A minibinder against a plasmid stabilization system protein

The surface that this binder covered, on a plasmid stabilization system protein from the TACK group of archaea, was built from strands, neighbouring loops and short stretches of helix. It mixed exposed phenylalanines and prolines with polar and acidic side chains. The binder, a 72-residue protein with four helices, met it with its first and fourth helices. All structures and outcomes here are unverified predictions from a structural model.

Target sequence: MLAVKIHKSALKELNSLPTNMRSKILYACKSMTNDPFEGDVKPLTGLSGVFRKRVGDYRIAFSVNFAANEVLIIKIGKREKFYEEL

Starting binder sequence: NELERAVNILFGGNRRLTEAFMRAYEVFKRRGIEEALEAFRRALERMGKYSPEEEERIFTKGYLIFTALESQ

A model of the two together, with the target as the first chain:
Amino acid sequence: MLAVKIHKSALKELNSLPTNMRSKILYACKSMTNDPFEGDVKPLTGLSGVFRKRVGDYRIAFSVNFAANEVLIIKIGKREKFYEEL
Amino acid sequence: NELERAVNILFGGNRRLTEAFMRAYEVFKRRGIEEALEAFRRALERMGKYSPEEEERIFTKGYLIFTALESQ
Repeated sequence: MLAVKIHKSALKELNSLPTNMRSKILYACKSMTNDPFEGDVKPLTGLSGVFRKRVGDYRIAFSVNFAANEVLIIKIGKREKFYEEL
Repeated sequence: NELERAVNILFGGNRRLTEAFMRAYEVFKRRGIEEALEAFRRALERMGKYSPEEEERIFTKGYLIFTALESQ
């Protein structure tokens, strides 16, 4: 299984979410141990090697390090705010 | 190696898909992402095992993996 790690700033964003959404985003992050590219995933334009996974109104930015078998969660945010803060 | 292990995880432990991807990865190393994607698509077609929908899902995953590899 891939290891999933959450950047400190993304953890702060996660902790600021409403309880029900926080649970959904946590579940999506944990499922990335099996397949980070499952679901609605696209590369982020202008950020080489960074992907965006859509979960309802929220987006999860992440990268995959194949040498380390790791997924790094970089950013979590709602639609417009997610893209503004890239 | 670690890449093949990760790829095997990403394809749900499917050995034939993992092998097909790893062969396309040899093309990726020599000729880049466009030729690798063509090689992967042709390998999926030769397998003849998947519906068009399944083939596109598998191909899309391959595309995302090569995109990530291109950045590393």

Each trial altered the current lead, meaning the best design so far, and was compared with it. The starting design was the first lead.

In trial 1, the Leu64→Ala variant was predicted to be a far weaker binder than the current lead. Leu64, in the binder's fourth helix, had nestled among the target's Phe37, Val41, Pro43 and Phe51. With alanine, the model could not place the binder reliably. A lone methyl group was probably too short to cover this hydrophobic patch.

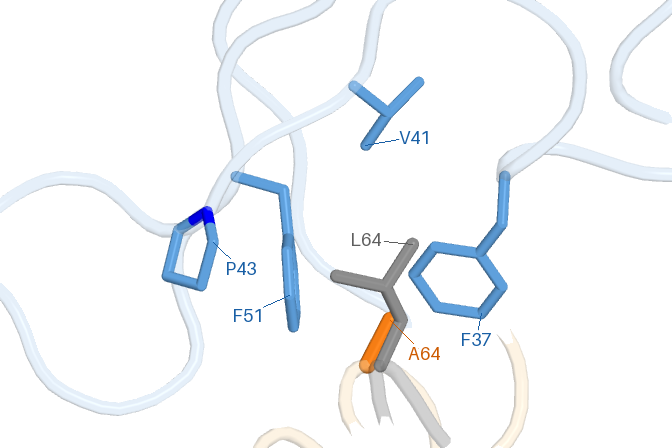
Leu64→Ala is shown with target Phe37, Val41, Pro43 and Phe51, with the old side chain in gray, the new one in orange and target residues in blue. Each close-up shows one of several predicted models, with close polar atoms joined by dashes; only those that persist from model to model count as bonds in the text.

Trial 2 combined Leu10→Tyr with Leu69→Asp, and predicted affinity fell sharply. Leu10, in the first helix, had touched target Pro36 and Phe66, while Leu69, in the fourth, also lay against Phe66. No dependable complex emerged. Tyrosine may have been too bulky, or aspartate too costly to bury beside an aromatic ring, but the trial could not separate the two.

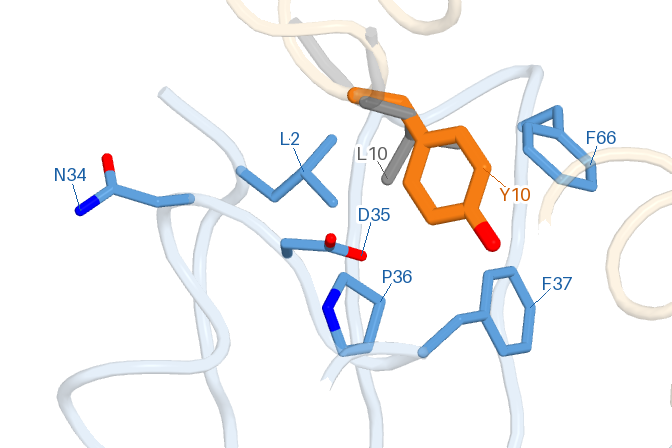
Leu10→Tyr is laid onto the earlier design's pose, with target Leu2, Asn34, Asp35, Pro36, Phe37 and Phe66.

Trial 3 paired Arg5→Tyr with Leu64→Gly, which was computed to be highly detrimental to binding. Arg5, in the first helix, had only grazed target Asn69, and the variant's position on the target was uncertain. Glycine removes the side chain and tends to destabilize helices, so losing Leu64 was the likelier cause, although tyrosine could have contributed.

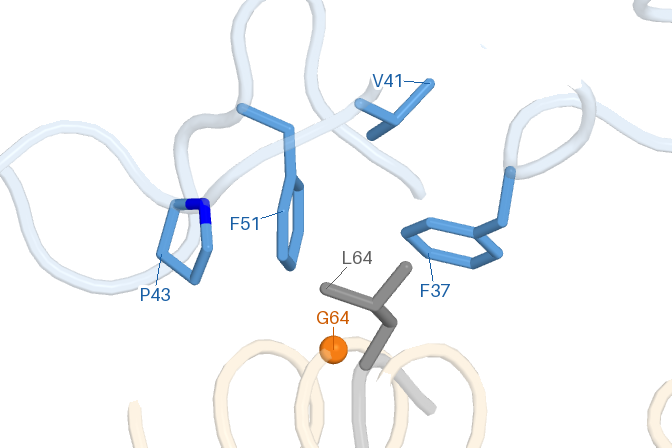
Leu64→Gly is shown with target Phe37, Val41, Pro43 and Phe51.

In trial 4, Glu45→Lys made the binder's expected hold on the target neither better nor worse. Neither residue at this third-helix position kept any contact with the target, which probably explained why reversing the charge mattered so little. The lead was retained.

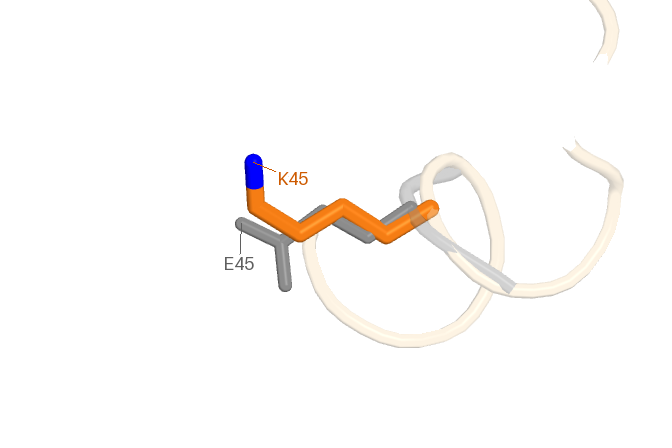
Glu45→Lys is shown with no target residue close enough to be drawn.

The variant in trial 5, carrying Tyr63→Phe and Leu64→Thr, was modelled as a much weaker binder. Tyr63 had rested on target Pro43, next to Leu64 in the fourth helix, and the variant found no trustworthy binding position. Phenylalanine kept the ring, whereas threonine was shorter and more polar than leucine. That made threonine the stronger suspect, though neither change was tested alone.

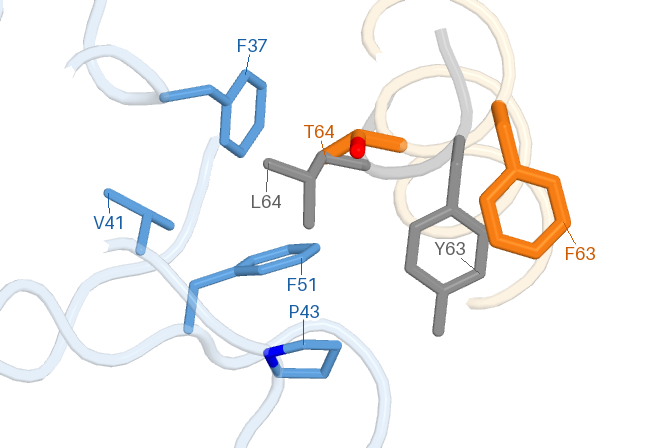
Leu64→Thr and Tyr63→Phe are shown with target Phe37, Val41, Pro43 and Phe51.

Predicted affinity after Glu2→Leu, in trial 6, was greatly reduced. Glu2, near the start of the first helix, had formed a hydrogen bond with target Asn69. Leucine could not do so and merely brushed target Phe66, Ala67 and Asn69. This edge of the site appeared to favor a polar partner over a loosely fitting hydrophobic group.

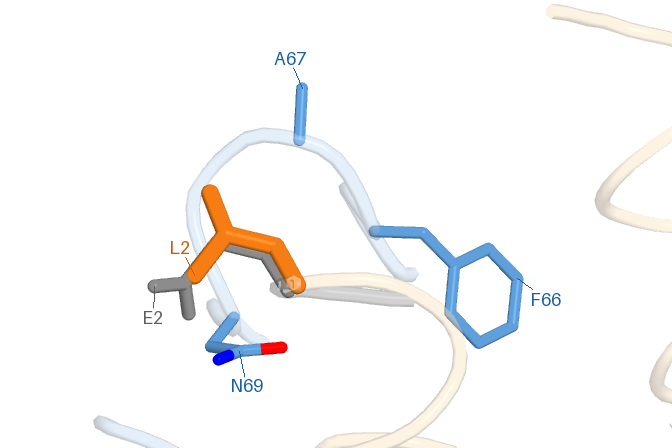
Glu2→Leu is shown with target Phe66, Ala67 and Asn69.

Trial 7 introduced Leu64→Ile, which was predicted to be severely detrimental to binding. The contacts with target Phe37, Val41, Pro43 and Phe51 gave way to a complex the model could not resolve with confidence. Isoleucine matches leucine in size and is similarly hydrophobic, but it branches closer to the backbone. The patch therefore seemed to demand leucine's shape as well as its bulk.

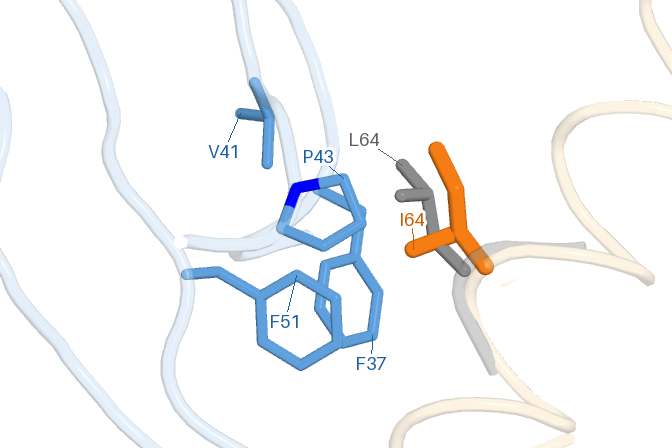
Leu64→Ile is shown with target Phe37, Val41, Pro43 and Phe51.

In trial 8, Leu69→Ile left the binder's computed affinity about the same. Isoleucine preserved the contact with target Phe66, and the binder's terminal Gln72 also settled against that ring. The substitution that had been so costly at position 64 was tolerated here, perhaps because leaning on one ring constrains shape less than fitting among several residues. It was not carried forward.

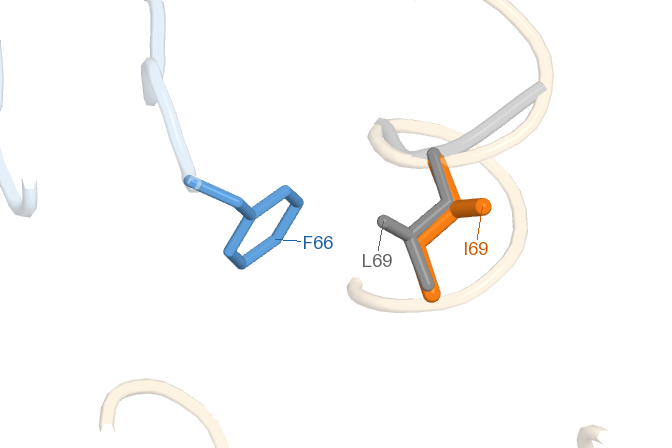
Leu69→Ile is shown with target Phe66.

Trial 9 gave a variant with Ala68→Lys and Leu69→Phe, predicted to bind far more weakly than the current lead. Ala68, in the fourth helix, had sat against target Phe51 and Phe66, with Leu69 alongside. The variant could not be positioned with any certainty. A long, charged lysine may not have fitted where a methyl group had been, and the added phenylalanine may also have crowded the interface.

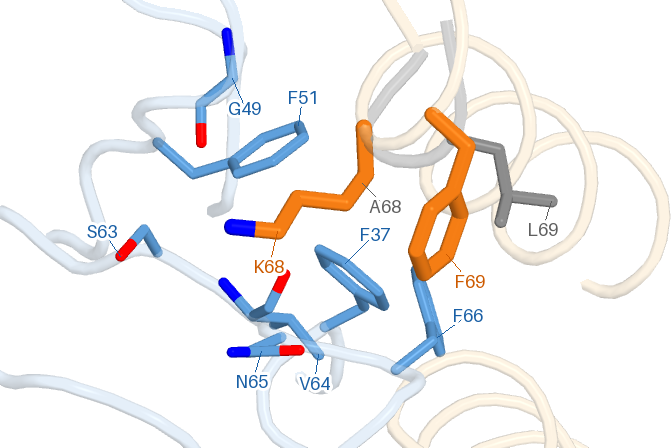
Ala68→Lys and Leu69→Phe are laid onto the earlier design's pose, with target Phe37, Gly49, Phe51, Ser63, Val64, Asn65 and Phe66.

After Ala6→Gln and Ile65→Met in trial 10, predicted affinity improved. Ala6, in the first helix, had simply touched target Phe66. Glutamine kept that contact and added hydrogen bonds to the Phe66 backbone and to target Asn69. In the fourth helix, Ile65 had met target Phe37 and Phe66, whereas methionine retained only Phe37.

Elsewhere, the binder's Glu2 lost its hydrogen bond to target Asn69, and its Ser71 drew away from target Ser48. Its Gln72 gave up a hydrogen bond to the backbone of target Val64 but gained contact with target Asn65. Gln6 had apparently taken over as the partner of Asn69, a plausible source of the gain, though neither change could be credited alone. Both were carried forward in the new lead.

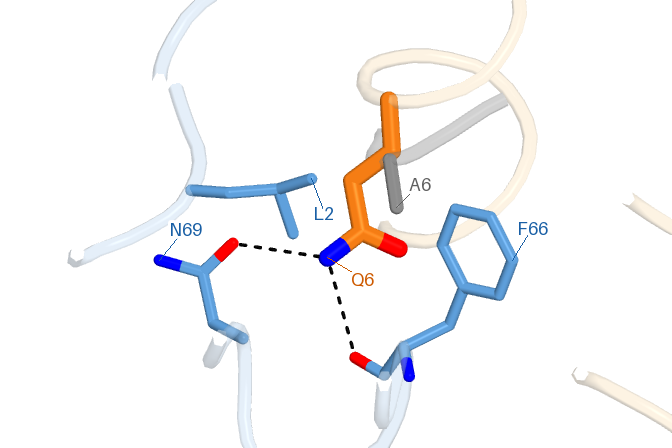
Ala6→Gln is shown with target Leu2, Phe66 and Asn69.

Trial 11 joined Ile9→Asn with Ser71→Ile, a pair computed to be detrimental to binding. Ile9, in the first helix, had lain against target Met1 and Asn34, which asparagine scarcely reached. Near the end of the fourth helix, isoleucine made firmer contact with target Ser48 and Gly49 than serine had. The binder's Leu10 shifted from target Pro36 and Phe37 toward Asp35, and its Gln72 gained hydrogen bonds to the backbone of target Val64 and Ala67. The lost hydrophobic contacts may have outweighed these additions, but the cause was not isolated.

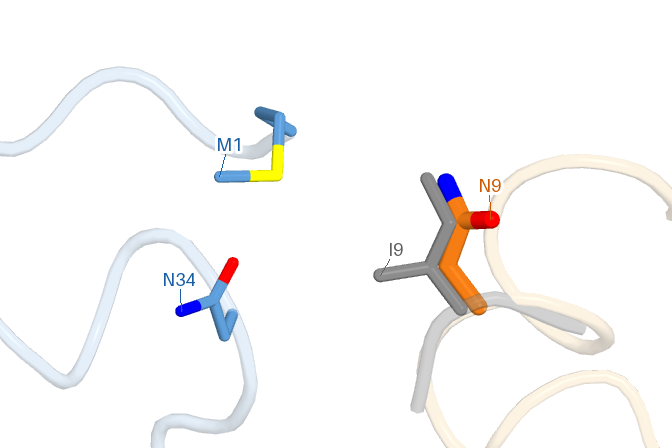
Ile9→Asn is shown with target Met1 and Asn34.

In trial 12, Leu64→Asp with Gln72→Tyr made the binder's expected affinity much worse. In the current lead, Leu64 touched target Lys42 as well as its earlier partners, while Gln72 met target Asn65 and Phe66 and hydrogen-bonded to the Phe66 backbone. The model offered no reliable arrangement for the variant. A carboxylate on the hydrophobic patch was probably unfavorable, and replacing the glutamine may have added to the damage.

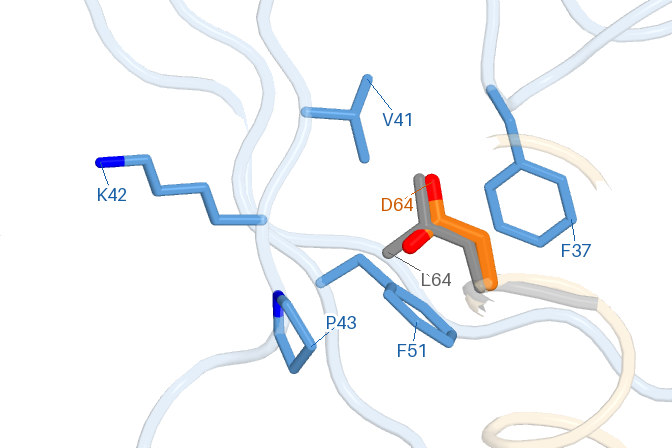
Leu64→Asp is laid onto the earlier design's pose, with target Phe37, Val41, Lys42, Pro43 and Phe51.

The Leu10→Ile variant of trial 13 was predicted to be a stronger binder than the current lead. Leucine had touched target Pro36, Phe37 and Phe66, and isoleucine exchanged Phe37 for Asp35. The binder's Lys61, in the fourth helix, also gained a salt bridge to target Glu38. The different branching may have seated the binder more favorably against this acidic loop. This variant became the lead.

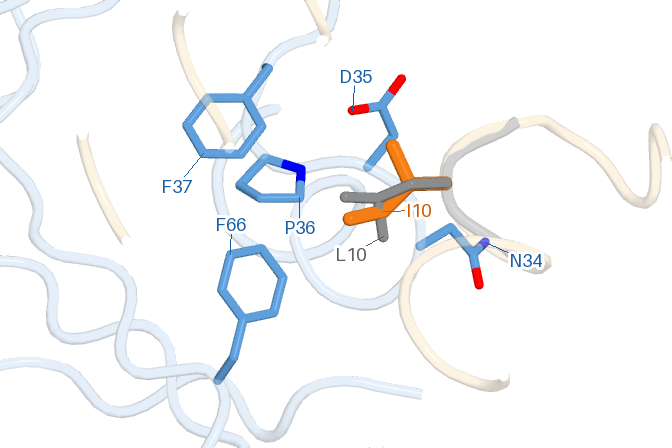
Leu10→Ile is shown with target Asn34, Asp35, Pro36, Phe37 and Phe66.

Modelled affinity after Gly12→Lys, in trial 14, was essentially unchanged. Glycine, in the loop after the first helix, had made no lasting target contact, whereas lysine formed a salt bridge with target Glu38. The new contact brought no evident benefit, perhaps because exposed charge pairs compete with water and Lys61 already engaged that glutamate. The change was not kept.

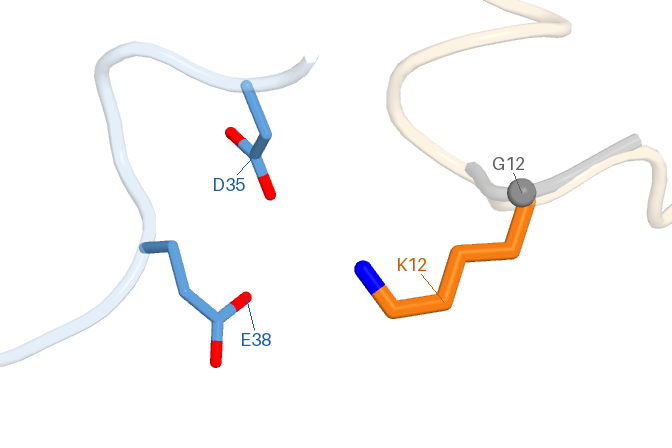
Gly12→Lys is shown with target Asp35 and Glu38.

Trial 15 combined Ile10→Leu with Thr67→Ser and was predicted to be detrimental to binding. Leucine went back to touching target Phe37 in place of Asp35, while serine, in the fourth helix, kept threonine's contact with target Phe51. The binder lost the salt bridge from Lys61 to target Glu38, along with a contact that Met65 made with target Phe66 in the current lead. The result agreed with the preference for isoleucine seen in trial 13, leaving serine's own effect unknown.

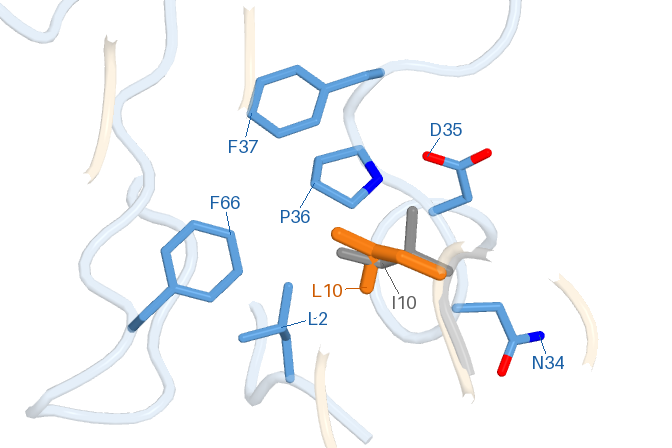
Ile10→Leu is shown with target Leu2, Asn34, Asp35, Pro36, Phe37 and Phe66.

In trial 16, Arg31→Glu and Ile33→Phe together made no appreciable difference to predicted binding. These positions, in the second and third helices respectively, had no persistent contact with the target before or after, which probably explained the result. The lead stayed as it was.

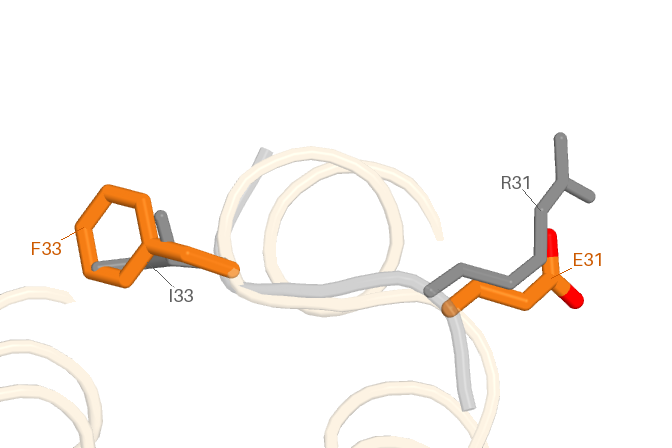
Arg31→Glu and Ile33→Phe are shown with no target residue close enough to be drawn.

The best design overall was the one from trial 13, carrying Ala6→Gln, Leu10→Ile and Ile65→Met. Its interface was modelled with confidence, and it was predicted to bind better than the starting design.

Final binder sequence: NELERQVNIIFGGNRRLTEAFMRAYEVFKRRGIEEALEAFRRALERMGKYSPEEEERIFTKGYLMFTALESQ

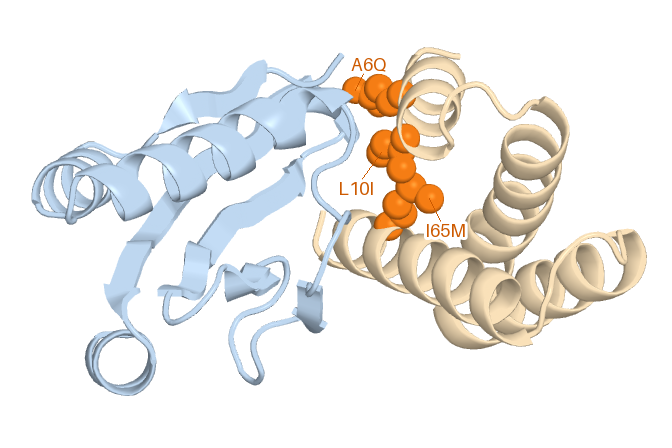
The whole final complex is shown with the target in pale blue, the binder in pale orange and side chains that differ from the start as orange spheres.

For this target, the predictions favored a closely fitted hydrophobic centre. Binder position 64 needed leucine against target Phe37, Val41, Pro43 and Phe51, with Tyr63 and Thr67 alongside. The binder's Leu3, Ile10, Met65, Ala68 and Leu69 gathered around target Phe66. Isoleucine was preferred to leucine at position 10, and either served at 69. A small side chain at 68 and a hydrophobic one at 9 looked prudent, although that evidence came from paired changes.

At the rim, the predictions favored a hydrogen-bonding partner for target Asn69, supplied first by Glu2 and later by Gln6, while Lys61 paired with target Asp35 and Glu38. They argued against shortening or rebranching Leu64, placing charges against the target's aromatic rings, or leaving Asn69 without a polar partner. A further salt bridge to Glu38 and changes away from the interface offered no predicted gain.